# Shaping a nanobody against an ArsR family regulator

The target is an ArsR family transcriptional regulator from Methanosarcina: MKKYIFTAFAVGMMRSNLITILLSSEKRTNLLILLKEKPRTIEEINNELDTNSVAILPQLKKLKENGLVIQEKKIYKLSLLGKIIVRKMDSLVKAFRRLENDCK

The starting nanobody, numbered sequentially along its chain: QVQLVESGGGLVQAGGSLRLSCVVSGSDFSSYDMGWYRQAPGKQRELVAAISTRGSTEYVDSVKGRFTISKDNAKKTVYLQMNSLKPEDTADYFCNLVIIGYDIYEVWGQGTQVTVSS

In silico complex, binder last:
Amino acid sequence: MKKYIFTAFAVGMMRSNLITILLSSEKRTNLLILLKEKPRTIEEINNELDTNSVAILPQLKKLKENGLVIQEKKIYKLSLLGKIIVRKMDSLVKAFRRLENDCK
Amino acid sequence: QVQLVESGGGLVQAGGSLRLSCVVSGSDFSSYDMGWYRQAPGKQRELVAAISTRGSTEYVDSVKGRFTISKDNAKKTVYLQMNSLKPEDTADYFCNLVIIGYDIYEVWGQGTQVTVSS
Repeated sequence: MKKYIFTAFAVGMMRSNLITILLSSEKRTNLLILLKEKPRTIEEINNELDTNSVAILPQLKKLKENGLVIQEKKIYKLSLLGKIIVRKMDSLVKAFRRLENDCK
Repeated sequence: QVQLVESGGGLVQAGGSLRLSCVVSGSDFSSYDMGWYRQAPGKQRELVAAISTRGSTEYVDSVKGRFTISKDNAKKTVYLQMNSLKPEDTADYFCNLVIIGYDIYEVWGQGTQVTVSS
């Protein structure tokens, strides 16, 4: 009983935190989409997103702290969880696109 | 060893102006992307303005047209000119920079308080 309650509480906390991360920052969403294509250096991220290290590093840190991004020296890539999350986002986008087409 | 010291905070009436300064100790000032963040009580730290090594700037929407980031390489100082201040600009303001060497890491100042009264 306590084991299942603790697990449900931990999952509830993770889900709320991930939802906040996904919904609260366009920069973080764009980072996830960008890293879906391939691992990238911070310089590549800055160029692709037209930003700079001061603006982007705290967003990368937040993604790392929540287990969505892995950093290996100067290279950032999606974690396994990060890949799963981005795939679910793609599924939602495709679902909305299908609804729009059906209404035409 | 790189250190940042902010100054220029204080109490000001709405509509007023302040200039924040951030002096950088250590070598290689021109090699750093630099910026200003702020944190109001009970809120998360948010980007205010950033300036790249090449001088390009980025601002949060709520301060565009009112705040200007600049730097003076000779004085190793980055500035935030804050005009048309509003009570919602009340926060602790932090200077930071990014070092890209073997590893990537941030250096933060201690902060300077800005209070805007209505």

Every structure here is predicted, and every binding outcome is inferred from those structures rather than measured.

## The CDR loops and the region around target S53

The first trial makes four swaps in the nanobody: M to W at position 34, L to I at 97, I to W at 100 and Y to E at 102. M34 and L97 graze target V54, I100 rests on target I42, and Y102 hydrogen-bonds to target K73. Would you keep this variant or drop it?

Drop it; predicted binding suffers. W100 touches target I42 and S53, but E102 lacks the hydrogen bond and I97 makes no stable contact. No single swap can be blamed.

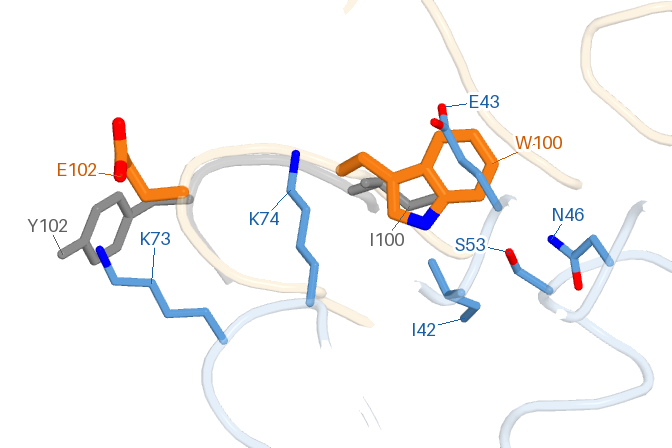
I to W at position 100 and Y to E at 102 near target I42, S53 and K73, with old side chains gray, new ones orange and target residues blue. Dashes in these pictures mark polar contacts in a single prediction; the text goes by what most predictions agree on, which may be fewer bonds.

Back in the starting design, S52 only brushes target N52. Would S to L at position 52 be a gain or a loss for binding?

A large predicted loss, with no reliable bound arrangement. Leucine may be too bulky for CDR2 as the loop is currently built.

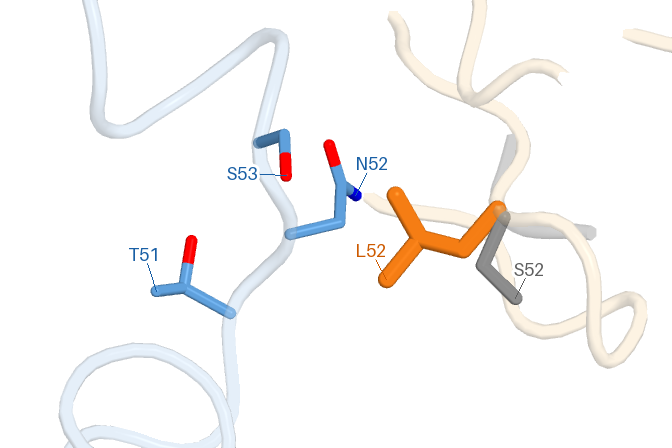
S to L at position 52, overlaid near target T51, N52 and S53.

Next come E to L at position 58, V to Y at 98, I to T at 100 and E to F at 106. The nanobody's E58 makes polar contacts with target K27 and T51, while the other three cover target I42, S53, V54 and L57. Is this set harmful or helpful?

Very harmful, the prediction suggests. No convincing complex forms, perhaps because two aromatic rings crowd the surface around target L57.

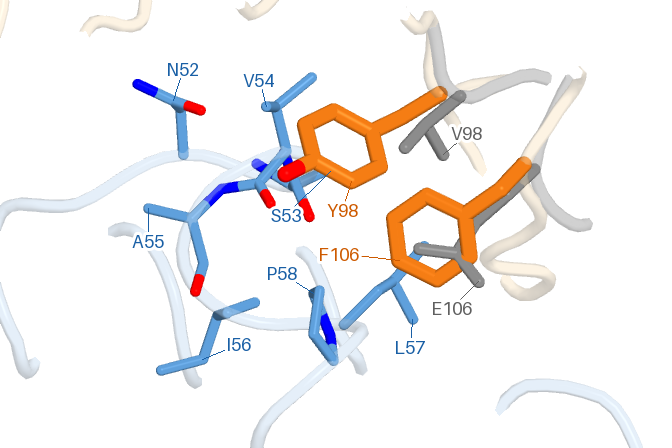
E to F at position 106 and V to Y at 98, overlaid near target V54 and L57.

The nanobody's D33 lies against target N52 and hydrogen-bonds to both the side chain and backbone of target S53. What does D to F at position 33 do to affinity?

It sharply lowers predicted affinity and leaves the pose uncertain. A phenyl ring cannot replace those hydrogen bonds and probably lacks room.

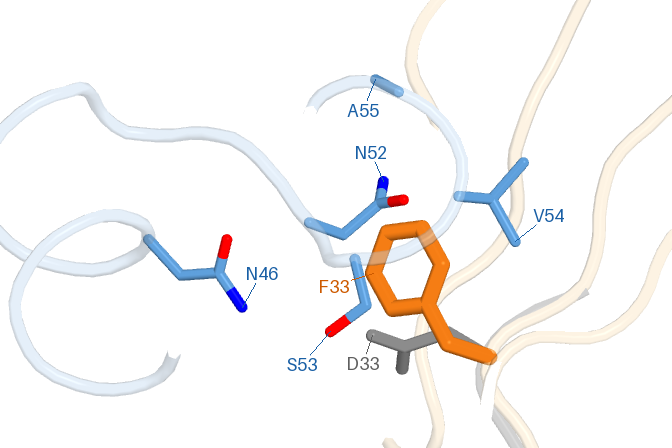
D to F at position 33, overlaid near target N52 and S53.

In CDR2, E58 forms a salt bridge with target K27 and a hydrogen bond with target T51. Would you keep or drop E to S at position 58?

Either way; predicted binding hardly shifts, so E58 stays. Serine loses both interactions and just grazes target A55, while the nanobody's Y102 and D103 settle against target K73. The salt bridge appears dispensable, or the new contacts offset its loss.

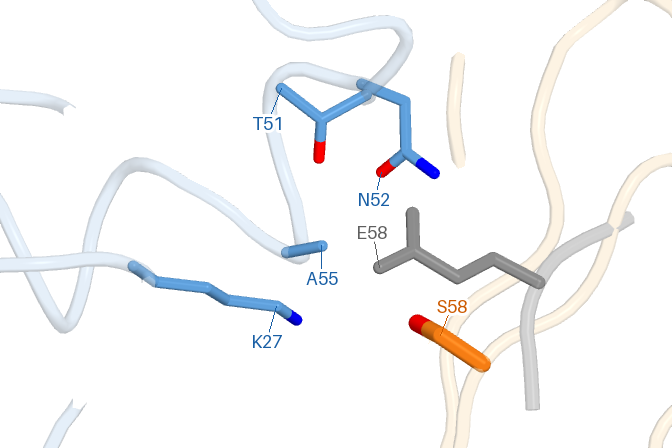
E to S at position 58 near target K27, T51 and A55.

Now E to S at position 58 joins D to Q at 33, A to R at 50 and S to Q at 52. D33 holds target S53, A50 sits against target V54, and S52 skims target N52. Would this be a gain or a loss?

A heavy loss in the model, which cannot place the nanobody reliably. Since serine at 58 is tolerated alone, suspicion falls on the others, especially losing D33 and putting a long, charged arginine against a valine.

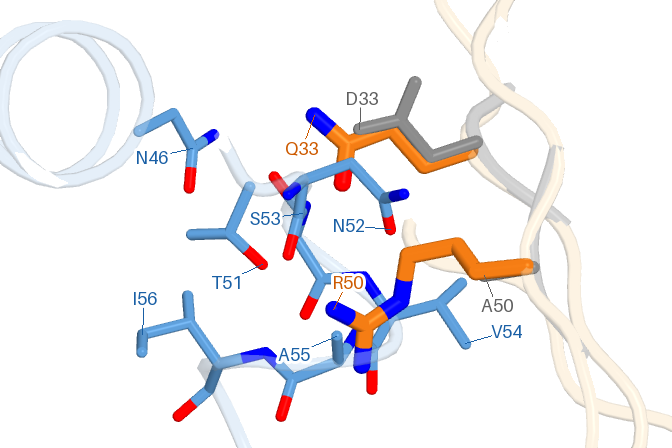
D to Q at position 33 and A to R at 50, overlaid near target N52, S53 and V54.

## CDR3 and the patch at target I42, V54 and L57

Consider D to T at position 33, N to T at 96, V to G at 98 and I to V at 100. D33 bonds to target S53, N96 and V98 meet target V54, and I100 meets target I42. Is the combination harmful or helpful?

Severely harmful, by prediction, with no dependable pose. Smaller side chains plausibly leave gaps and break hydrogen bonds, though their separate effects are unknown.

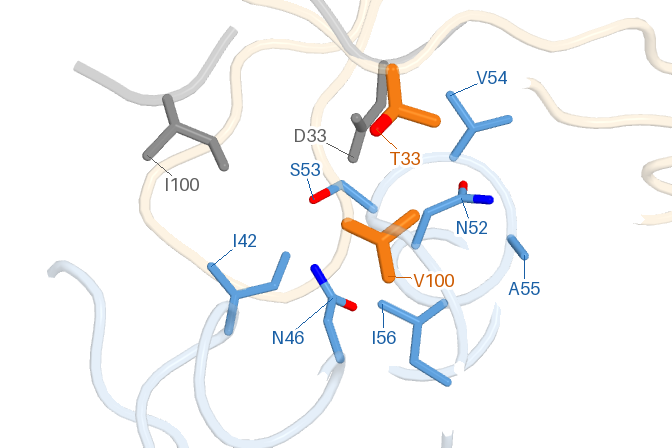
I to V at position 100 and D to T at 33, overlaid near target I42 and S53.

The nanobody's E106 leans on target L57. What does E to I at position 106 do to affinity?

It lowers the computed affinity, although isoleucine still touches that leucine. Target K61 is nearby, so glutamate may supply a charge attraction that a hydrocarbon cannot.

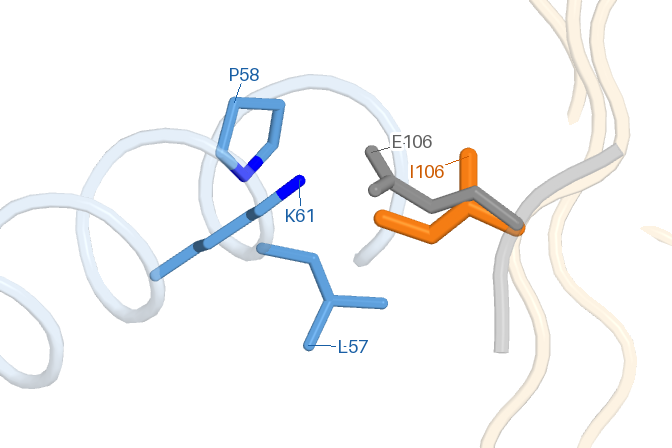
E to I at position 106 near target L57, P58 and K61.

Take G to F at position 35, V to N at 98, and I to R at both 100 and 104. G35 grazes target V54, V98 covers target S53, V54 and L57, and both isoleucines touch target I42, with I104 also reaching target L57, K74 and Y76. Would you keep the variant or drop it?

Drop it; predicted binding suffers badly, and no trustworthy pose emerges. Polar and charged groups probably suit this largely hydrophobic patch poorly, and phenylalanine may not fit where glycine sits.

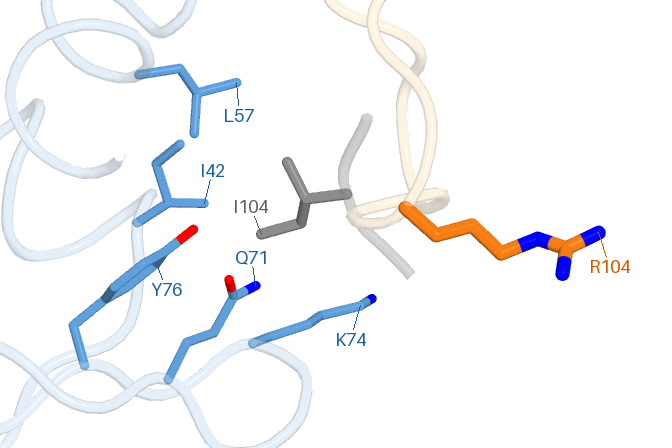
I to R at position 104, overlaid near target I42, L57, K74 and Y76.

The nanobody's V98 and E106 both contact target L57. Would V to R at position 98 with E to L at 106 be a gain or a loss?

A large expected loss, with the complex unresolved. Burying arginine in valine's place is probably costly, and removing the glutamate may add to the penalty.

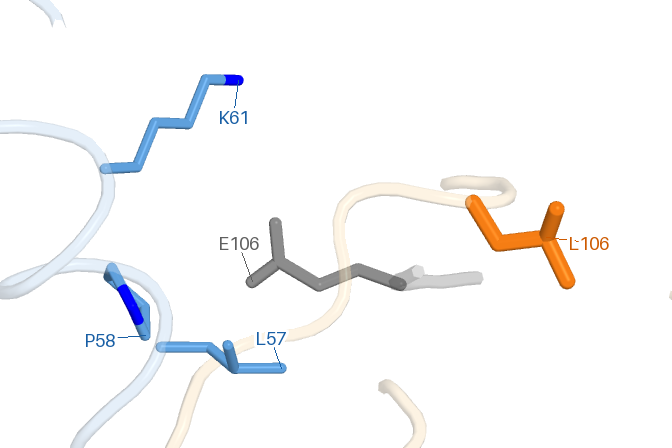
E to L at position 106, overlaid near target L57 and K61.

## CDR1, the CDR3 tip and their target partners

Return to the nanobody's D33 and its hydrogen bonds to target S53. Is D to L at position 33 harmful or helpful?

Very harmful, apparently: the prediction finds no secure pose. Leucine is branched much like aspartate, which suggests that this position needs polar chemistry as well as a suitable shape.

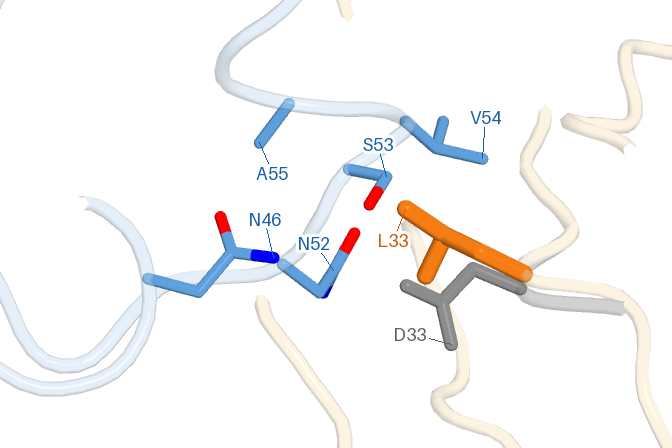
D to L at position 33, overlaid near target N52 and S53.

The nanobody's I51 brushes target N52, and its Y102 hydrogen-bonds to target K73. What do I to M at position 51 and Y to F at 102 do to affinity?

They leave predicted affinity about unchanged, and neither is carried forward. M51 keeps the faint contact and F102 rests on target K73, so the tyrosine hydroxyl seems to matter little.

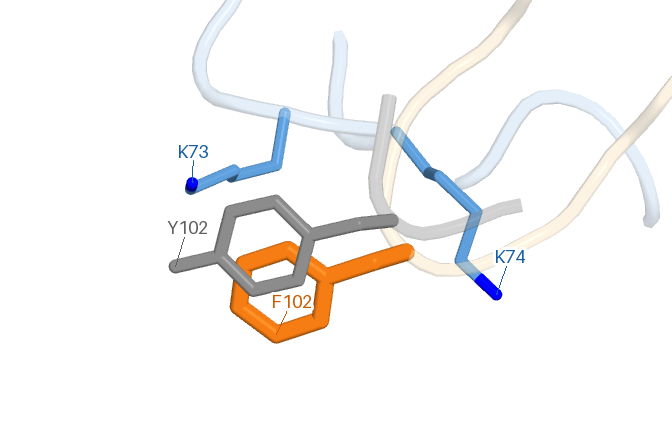
Y to F at position 102 near target K73 and K74.

Try G to S at position 101 with I to D at 104. The backbone of G101 bonds to target K74, while I104 nestles among target I42, L57, K74 and Y76. Would you keep the pair or drop it?

Either way; modelled binding is similar, and the starting design remains the best design so far. The pose shifts, however: S101 bonds to the backbone of target R15, and D104 has no lasting partner. This tie therefore does not show that the original patch accepts aspartate.

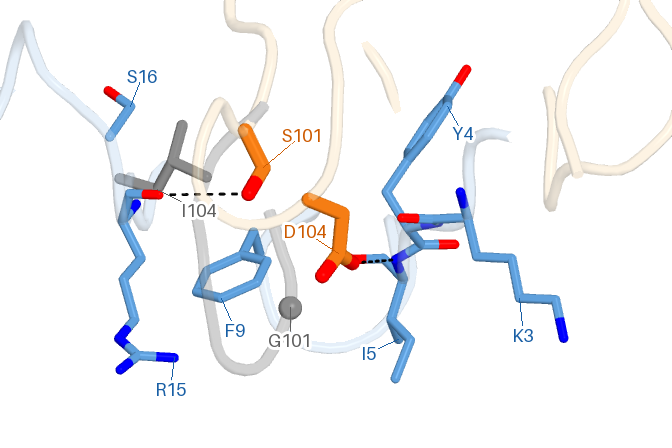
I to D at position 104 and G to S at 101 near target F9 and R15, with the old nanobody overlaid on the new pose.

Now Y to E at position 102 comes alone, replacing the tyrosine that bonds to target K73. Would it be a gain or a loss?

A predicted gain, making this the best design so far. E102 only skims target K73 and K74, so direct contacts explain little, but longer-range attraction to these lysines is plausible. The first trial's loss probably involves its other swaps.

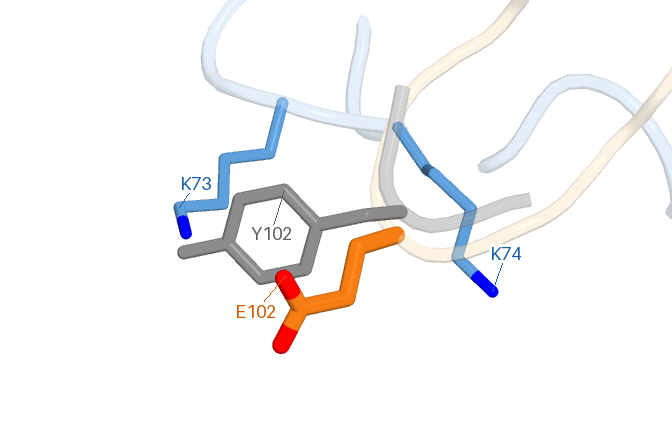
Y to E at position 102 near target K73 and K74.

## The surface facing target V54

With E102 carried forward, the nanobody's V98 still presses on target S53, V54 and L57. Is V to S at position 98 harmful or helpful?

Strongly harmful in the prediction. The nanobody adopts a different pose in which S98 makes no consistent contact. This lone swap suggests that valine's compact hydrophobic side chain helps seat the interface.

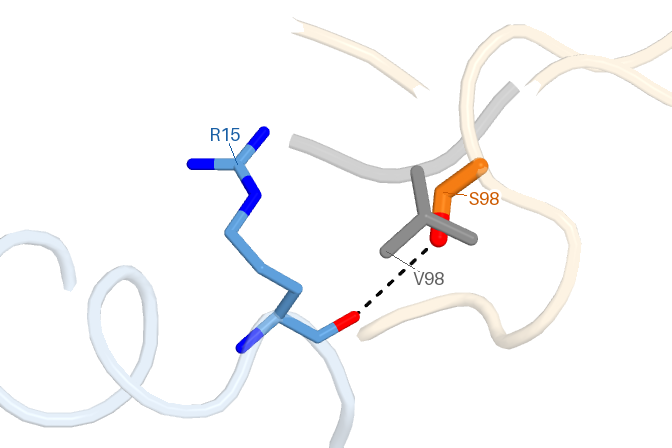
V to S at position 98 with target R15, the old nanobody overlaid on the new pose.

Another trial combines D to L at position 33, N to F at 96, E to G at 102 and D to E at 103. D33 bonds to target S53, N96 touches target V54, and E102 and D103 graze target K73. What does this do to affinity?

It greatly lowers expected affinity, leaving no credible pose. Leucine at 33, already damaging alone, could be reason enough.

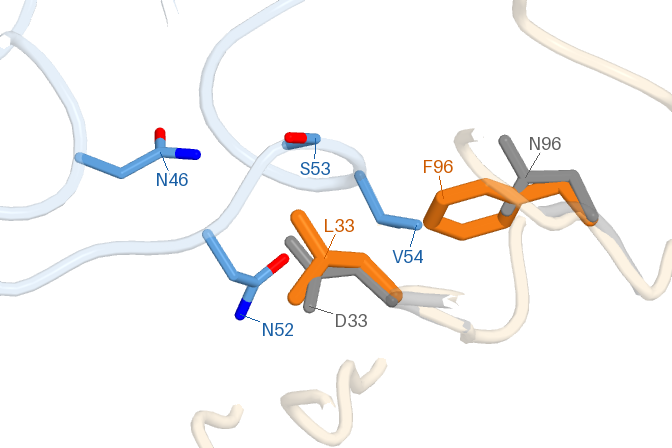
D to L at position 33 and N to F at 96, overlaid near target S53 and V54.

In the best design so far, N96 rests on target V54, and I100 on target I42 and E43. Would you keep or drop N to E at position 96 with I to V at 100?

Keep it; predicted binding improves, and both swaps go forward. V100 retains the same partners, while E96 touches target V54 only lightly. The contacts do not explain the gain.

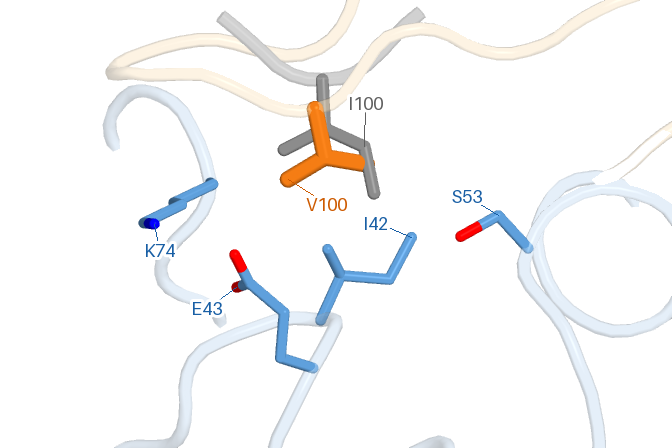
I to V at position 100 near target I42 and E43.

## CDR2 and the target loop from D50 to N52

Now take I to P at position 51, S to L at 52, V to I at 100 and G to S at 101. I51 grazes target N52, S52 now lies against it, V100 meets target I42 and E43, and the G101 backbone bonds to target K74. Would the set be a gain or a loss?

A computed gain, giving a new best design so far. L52 lies on target D50 and T51, the backbones of P51 and M34 bond to target N52, and D33 adds a bond to target N46. Positions 100 and 101 keep their partners. The nanobody's Y37 trades packing against target P58 for V54, its A50 leaves target V54, and its E58 loses the bond to target T51.

Proline may reshape CDR2 to accommodate the leucine that is so costly alone, although no variant isolates that pairing.

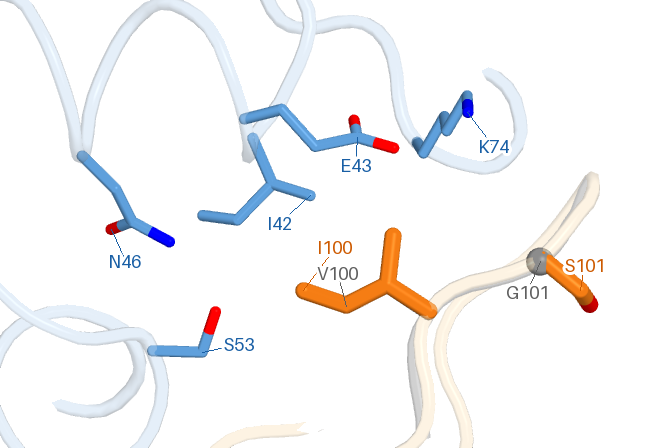
V to I at position 100 and G to S at 101 near target I42, E43 and K74.

In this design, the nanobody's R54 bonds to the backbone of target N47 and holds target D50 through packing and its own backbone. I100 lies against target I42 and E43. Is R to N at position 54 with I to Q at 100 harmful or helpful?

Very harmful to predicted binding, so both are discarded. N54 still touches target D50 but loses the hydrogen bonds, and Q100 retains only target I42. The nanobody's L52 also slips off target D50, and its D103 off target K73. Either swap could be responsible.

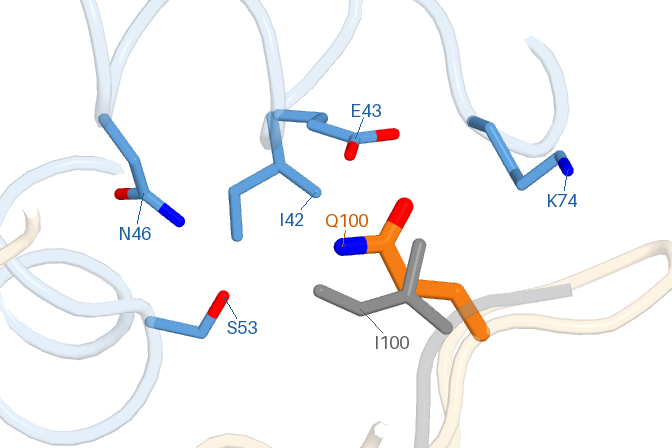
I to Q at position 100 near target I42 and E43.

## The whole interface

The best design overall is predicted to bind far better than the start, with a confidently modelled interface: QVQLVESGGGLVQAGGSLRLSCVVSGSDFSSYDMGWYRQAPGKQRELVAAPLTRGSTEYVDSVKGRFTISKDNAKKTVYLQMNSLKPEDTADYFCELVIISEDIYEVWGQGTQVTVSS

It carries I to P at position 51, S to L at 52, N to E at 96, G to S at 101 and Y to E at 102.

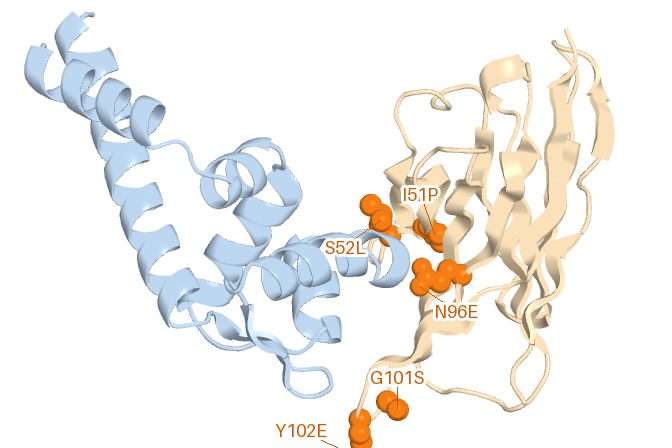
The final complex, with the target pale blue, the nanobody pale orange and side chains that differ from the start as orange spheres.

The predictions most clearly favor two nanobody anchors: aspartate at 33, hydrogen-bonding to target S53 and N46, and compact, hydrophobic valine at 98, against target S53, V54 and L57. Isoleucine or valine at 100 covers target I42, alongside isoleucine at 104 in this pose. Framework Y37 and L47 contact target V54 and A55, but remain untested.

Around this center, the predictions favor glutamate at 102, near target K73 and K74, and at 106, which ends up in a salt bridge with target K61. In CDR2, the P51, L52, T53 and R54 segment fits along the target loop, largely through hydrogen bonds involving backbone atoms. Support for P51, L52, E96 and S101 comes only from combined swaps.

The predictions argue against hydrophobic replacements at 33 or 106, serine at 98, and leucine at 52 in the otherwise unchanged nanobody. Less directly, they also disfavor bulky or charged side chains at 98 and polar or oversized ones at 100.